User: Here is the target, a YdhG-like domain-containing protein from Alphaproteobacteria: MSEPKTKPTDASVEDFLASVEPARRREEARTVCALMQAVTGDAPVMWGPSIVGFGRYTYVNGTNKPADWPRIGFSPRKAALTLYIMPGFQTQAALLDRLGPHTTSVSCLYIKRLDQVDMEALRALCEWSFEEMKRRYP

And here is the starting minibinder: SDEMFEDLKDFLQFMLEELEDEDDEDAKEFKEFAEKFMALLETKSEEAFEEIKNYLAQHDNEYFSFARDFIRLLEIFEQ

Predicted complex (target, then binder):
Amino acid sequence: MSEPKTKPTDASVEDFLASVEPARRREEARTVCALMQAVTGDAPVMWGPSIVGFGRYTYVNGTNKPADWPRIGFSPRKAALTLYIMPGFQTQAALLDRLGPHTTSVSCLYIKRLDQVDMEALRALCEWSFEEMKRRYP
Amino acid sequence: SDEMFEDLKDFLQFMLEELEDEDDEDAKEFKEFAEKFMALLETKSEEAFEEIKNYLAQHDNEYFSFARDFIRLLEIFEQ
Repeated sequence: MSEPKTKPTDASVEDFLASVEPARRREEARTVCALMQAVTGDAPVMWGPSIVGFGRYTYVNGTNKPADWPRIGFSPRKAALTLYIMPGFQTQAALLDRLGPHTTSVSCLYIKRLDQVDMEALRALCEWSFEEMKRRYP
Repeated sequence: SDEMFEDLKDFLQFMLEELEDEDDEDAKEFKEFAEKFMALLETKSEEAFEEIKNYLAQHDNEYFSFARDFIRLLEIFEQ
């Protein structure tokens, strides 16, 4: 079985962030990167070509083999600024109600314009997510 | 599980809506993929899911990369 393409790499996060287009998405990516670094205390790491991850945990995949994923991360996709909130959103309705415009699916939080989002609510969600993932996967 | 098929269908619908006004070739290729395979996902068969993964393995642009990472998330939640 081939390895997943999304795994930690030596690629420069700064070079990746500098390459993001358009300029608004690039600045949003820099803002989220700084937020997640502050929340986690971890250095950002590239996971595959376009995910910036913080921390790491191991899970057992569908073929009963260990695999890694970042505890929290984001990807400045053209379609949406995507945040990976791995515990999911089932217990966080209050924060989501405060957050401003967004869409969620599984563990993805999709944001079209970060300047319309309550940044305190976003920080709280990221803090909760990171601590919850540390609790589930010490 | 049936939730995985629904989640992938919802993702493809989200992408079709976000790319509605995008006319570049990469977006066109992804929209064609999404429309074709959204109908296949209605069958809720494991064969449909594997066919989608095989298609994604042979096509690469920003949108297909996004879809591959989404499928990785679905597999994480299935264990």

Where do they meet?

Expert: Binder helices 1 and 4 face target strands and loops carrying Trp69, Arg77, Lys78, Tyr84, Met86, Val106 and Tyr110. All structures and outcomes here are computed predictions, untested by experiment. Substitutions are always in the binder, and each mutant is compared with the parent sequence, the best so far.

User: Glu78, in helix 4, has no steady target contact. Is E78L expected to increase affinity?

Expert: No real change is expected. Leucine makes no steady contact either, so the parent stays.

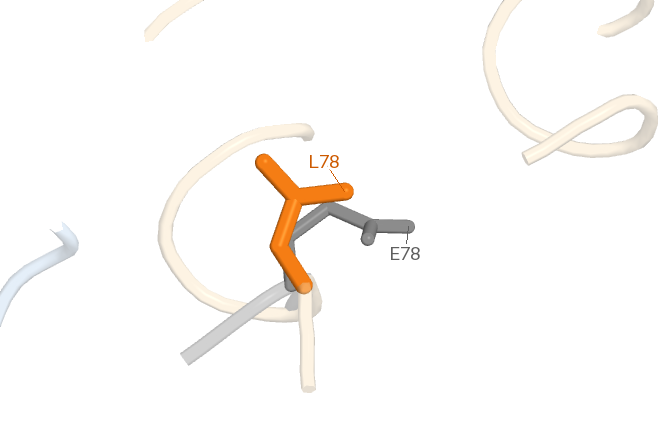
E78L, with no target residue nearby; close-ups show old side chains gray, new ones orange and target residues blue. Dashes in these pictures mark polar contacts in a single prediction; a bond that most other predictions lack is treated as absent in the text.

User: Phe66, in helix 4, rests against target Arg77 and Tyr110. How would F66M compare?

Expert: Predicted affinity is comparable, and Phe66 stays. Methionine keeps both contacts and adds target Ala79, suggesting that a flexible hydrophobic chain can replace the ring.

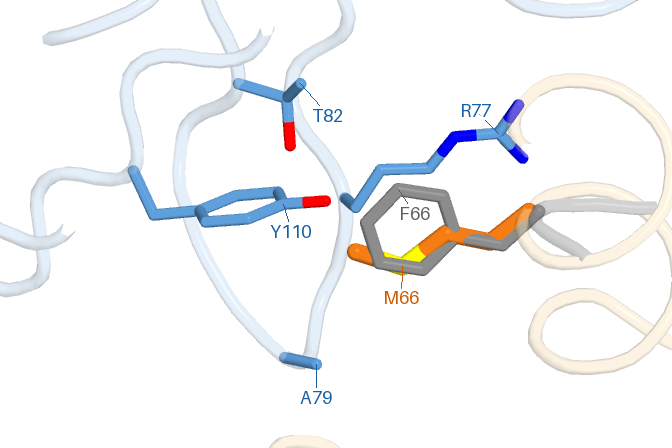
F66M with target Arg77, Ala79, Thr82 and Tyr110.

User: Glu18, in helix 1, pairs with target Lys112. In helix 4, Glu62 hydrogen-bonds to target Lys78's backbone, while Asp69 contacts target Thr6 and Ile51 and salt-bridges Arg77. Is E18Q+E62D+D69S predicted to be stronger or weaker?

Expert: Much weaker, with no reliable placement on the target. Removing two salt-bridging charges and shortening a third acid may all contribute.

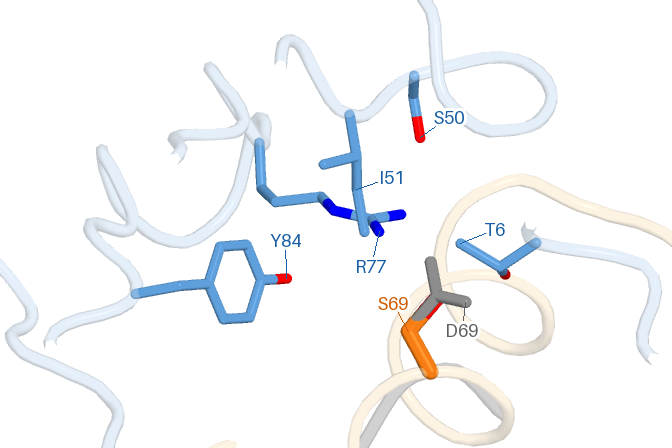
D69S, overlaid on the parent's pose, with target Thr6, Ile51 and Arg77.

User: Leu73, in helix 4, nestles against target Trp69, Tyr84 and Met86. Does L73R give the target a stronger predicted partner?

Expert: No, a far weaker one, whose position is uncertain. Burying a charge in this hydrophobic patch is probably costly.

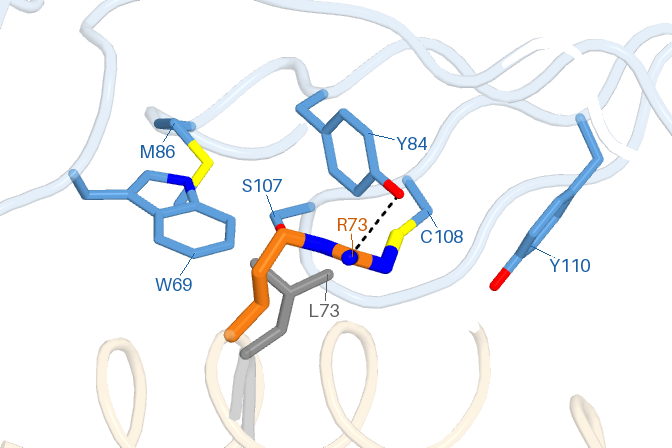
L73R with target Trp69, Tyr84 and Met86.

User: Should L73I, at that same leucine, be avoided?

Expert: No, it boosts predicted binding and becomes the parent. Isoleucine keeps those contacts and adds target Val106 and Cys108, so its branching seems to fit better. Binder Asp24 loses its salt bridge to target Lys78.

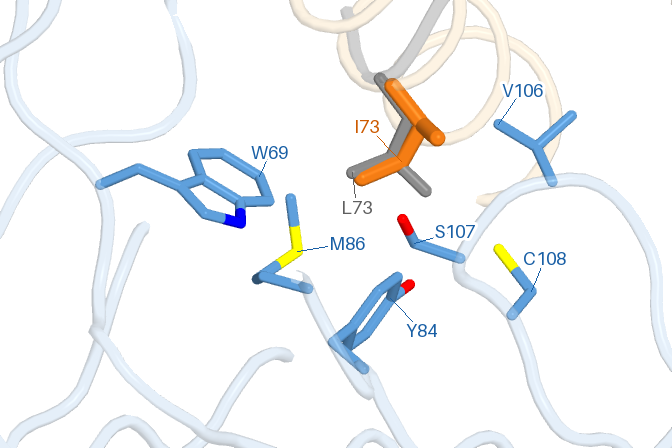
L73I with target Trp69, Tyr84, Met86, Val106 and Cys108.

User: Glu62 lies against target Lys78. Is E62K expected to increase affinity?

Expert: No, a large decrease is expected, and no dependable binding geometry emerges. The new positive charge may repel that lysine.

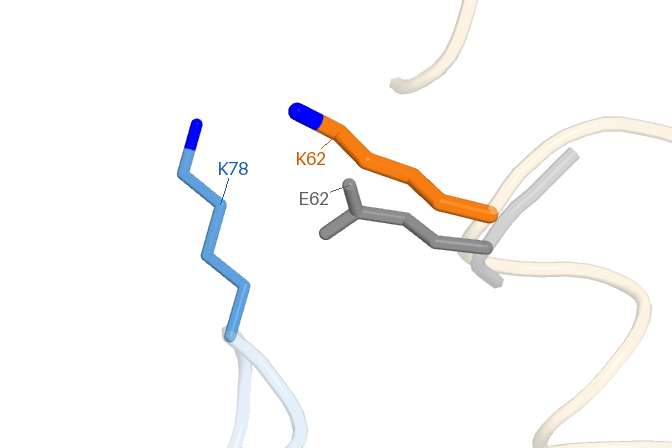
E62K, overlaid on the parent's pose, with target Lys78.

User: Phe11, in helix 1, only grazes target Tyr110. How would F11L compare?

Expert: Predicted affinity is lower. Leucine also grazes Tyr110. Binder Phe14 gains target Ala80, and Glu18 replaces Met15 against target Ala79. Helix 1 may shift, but the contacts don't clearly explain the decline.

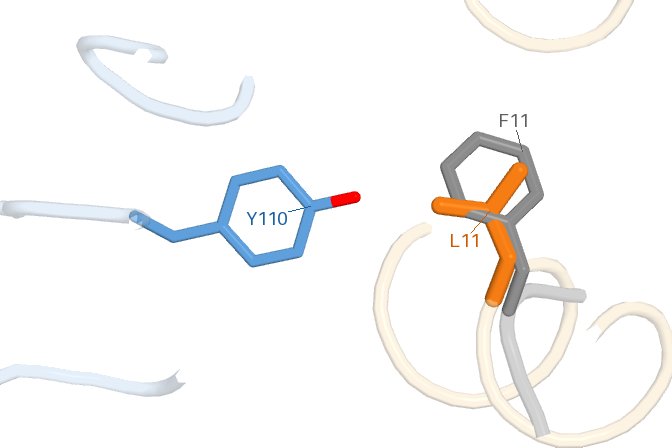
F11L with target Tyr110.

User: Phe77, in helix 4, touches target Met86, Val106 and Ser107. Is F77Y predicted to be stronger or weaker?

Expert: About on par, so the parent stands. Tyrosine holds only Val106, suggesting that the ring's other contacts add little.

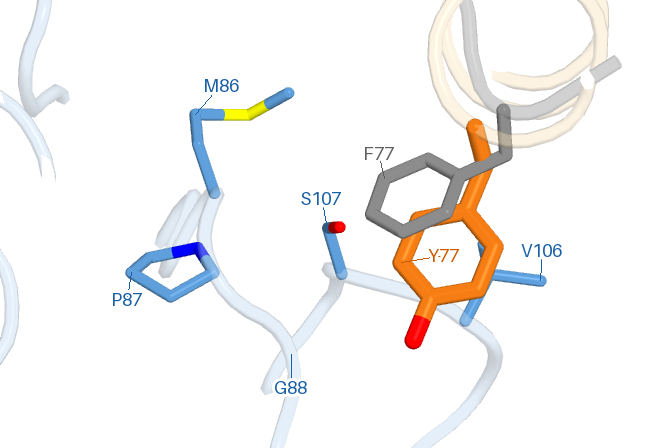
F77Y with target Met86, Val106 and Ser107.

User: Back to Glu62, beside target Lys78. Does E62R make a stronger predicted partner?

Expert: No, a much weaker one that cannot be placed reliably. As with lysine, positive charge near Lys78 is the likely problem.

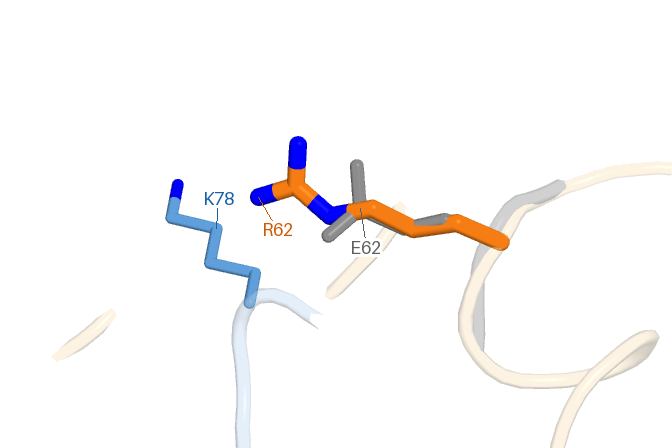
E62R, overlaid on the parent's pose, with target Lys78.

User: In helix 1, Asp7 touches target Val106 and Asp10 has no steady contact. Arg72, in helix 4, meets target Pro4 and Trp69 and hydrogen-bonds to Tyr59 and the Thr6 and Asp68 backbones. Should D7E+D10K+R72H be avoided?

Expert: No, predicted binding improves, and all three carry forward. The longer Glu7 keeps Val106 and hydrogen-bonds to target Ser105, while Lys10 makes no steady contact. His72 keeps Trp69 and hydrogen-bonds to Thr6 and Tyr59. Binder Ile76 loses target Met86. No single substitution can be credited.

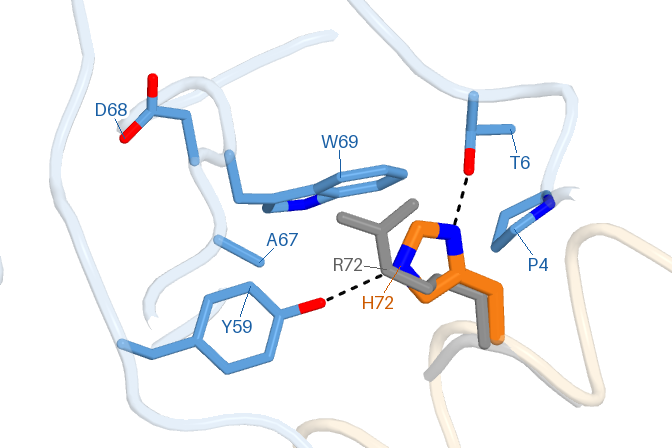
R72H with target Pro4, Thr6, Tyr59, Asp68 and Trp69.

User: Ala57, in helix 3, has no steady contact. In helix 4, Ser65 brushes target Ser50 and Arg77, and Ile73 fills the patch around target Trp69. Is A57L+S65Y+I73H expected to increase affinity?

Expert: No, a large decrease is expected. Leu57 stays clear of the target, Tyr65 skims Arg77 and His73 occupies the same patch. Binder Phe70 loses target Cys108, and His72 its hydrogen bond to target Thr6. Histidine's polarity may suit the patch poorly, though its effect isn't isolated.

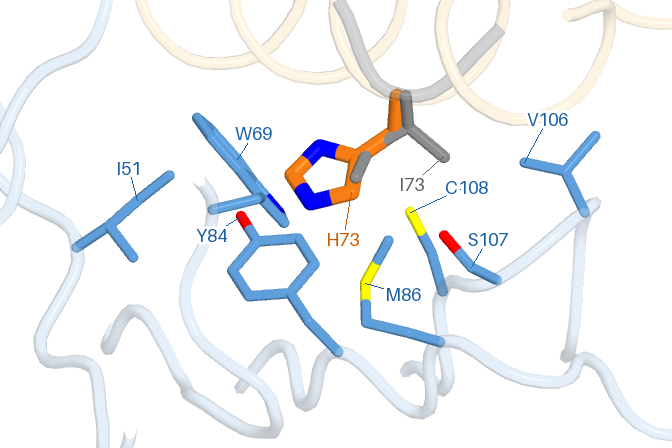
I73H with target Trp69, Tyr84, Met86 and Cys108.

User: Glu62 contacts target Lys78, Asp69 meets target Ile51 and Arg77, and Ile76, in helix 4, leans on target Tyr59 and Trp69. How would E62T+D69E+I76L compare?

Expert: Predicted affinity is far lower, and the arrangement is uncertain. Losing the acid at 62 could be enough, but the other two substitutions may also disturb the fit.

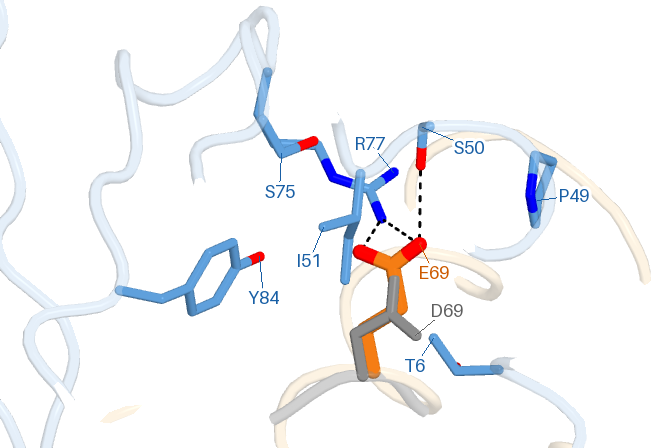
D69E with target Thr6, Ile51, Arg77 and Tyr84.

User: Phe77 now touches only target Val106. Is F77Q predicted to be stronger or weaker?

Expert: Stronger, and it becomes the parent. Glutamine touches target Met86 and Val106 and hydrogen-bonds to Ser107 and the Met86 backbone. A smaller, polar side chain may suit these loops better than a ring.

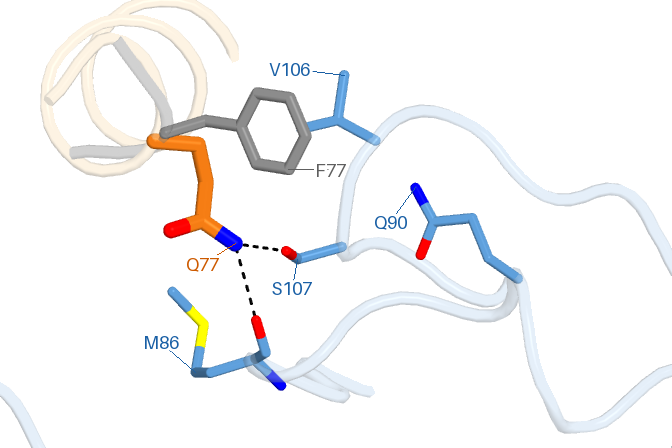
F77Q with target Met86, Gln90, Val106 and Ser107.

User: Glu35, in helix 2, makes no steady target contact. Does E35K give a stronger predicted partner?

Expert: No, an equivalent one, which isn't kept. Lysine also stays off the interface. Binder Gln79 loses target Asn61, apparently at little cost.

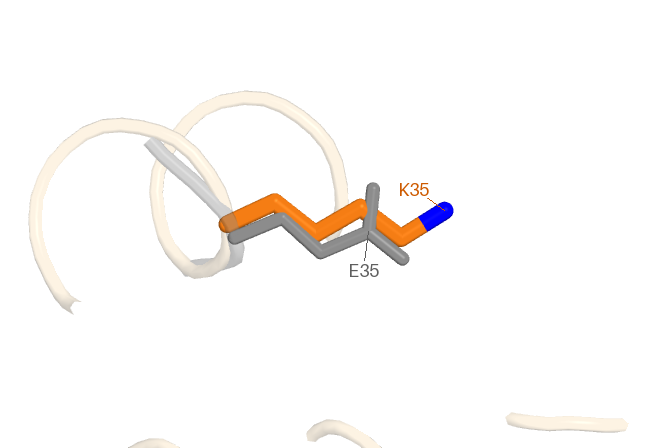
E35K, with no target residue nearby.

User: Phe66 now contacts target Arg77, Ala79, Thr82 and Tyr110. Should F66M be avoided in this parent?

Expert: Not necessarily; it is again predicted to be neutral, and Phe66 stays. Methionine keeps all but Thr82, and binder Asp24 regains its salt bridge to target Lys78. Either hydrophobic shape seems adequate.

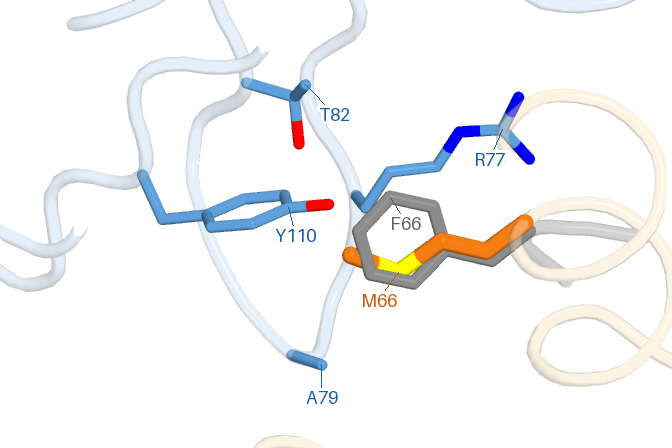
F66M with target Arg77, Ala79, Thr82 and Tyr110.

User: Lys9, in helix 1, lacks any steady target contact. Is K9L expected to increase affinity?

Expert: No change is expected, so Lys9 stays. Leucine finds nothing on the target to hold either.

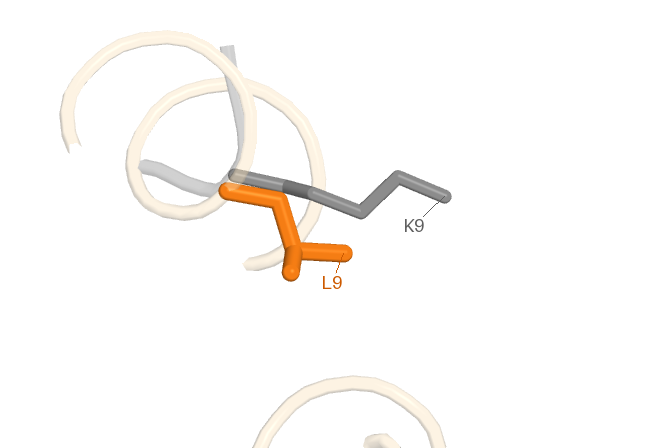
K9L, with no target residue nearby.

User: Met15, in helix 1, touches target Ala79, Glu18 pairs with target Lys112, and Phe66 spans target Arg77, Ala79, Thr82 and Tyr110. How would M15Q+E18V+F66H compare?

Expert: Predicted affinity is much lower. Gln15 hardly reaches Ala79, Val18 trades the salt bridge for contact with Ala79, and His66 keeps only Arg77. Binder Ser65 also loses its hydrogen bond to target Arg77. Lost hydrophobic packing and charge pairing are plausible causes, but cannot be separated.

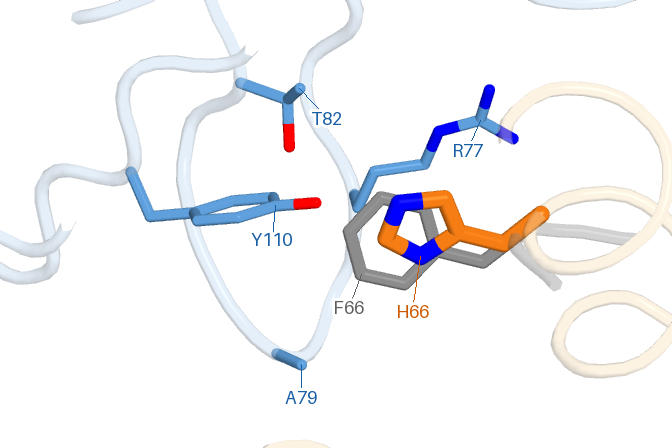
F66H with target Arg77, Ala79, Thr82 and Tyr110.

User: Gln77 touches target Val106 and hydrogen-bonds to Ser107 and the Met86 backbone. Is Q77T predicted to be stronger or weaker?

Expert: Neither, so Gln77 stays. Threonine touches only Val106, and binder Ser65 loses its bond to target Arg77. Glutamine's hydrogen bonds therefore look dispensable; replacing the ring with something smaller and polar may be what matters.

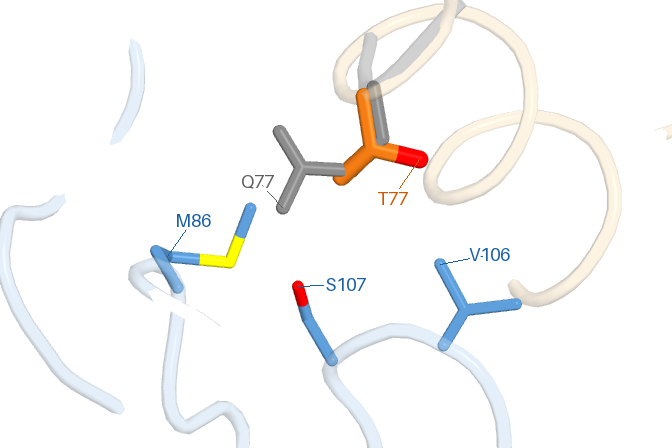
Q77T with target Met86, Val106 and Ser107.

User: Which design is best overall?

Expert: D7E+D10K+R72H+L73I+F77Q has a confidently modelled interface and far better predicted binding than the start: SDEMFEELKKFLQFMLEELEDEDDEDAKEFKEFAEKFMALLETKSEEAFEEIKNYLAQHDNEYFSFARDFIHILEIQEQ

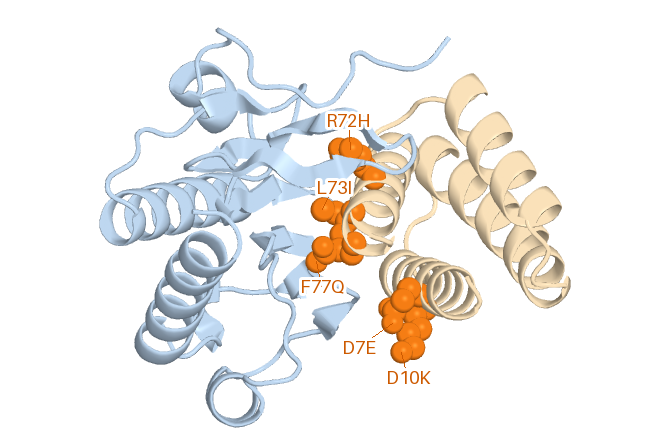
The final complex, target pale blue and binder pale orange, with side chains that differ from the start as orange spheres.

User: What does this target want from a binder?

Expert: The predictions favor a hydrophobic face on helix 4. Ile73 fits against target Trp69, Tyr84, Met86, Val106 and Cys108, flanked by binder Phe70 and Ile76. Position 66 takes phenylalanine or methionine against target Tyr110, and position 77 favors glutamine or threonine over a ring. In helix 1, phenylalanine is preferred to leucine at 11.

Acids face the target's basic residues: Glu62 by Lys78, Asp69 by Arg77 and Glu18 by Lys112, although the last two are changed only in combinations. Glu7, Lys10 and His72 are favored as a set.

The predictions argue against positive charge at 62, arginine at 73 and, less certainly, histidine at 66 or 73. The substitutions at 9, 35 and 78, which lack steady target contact, offer no predicted gain.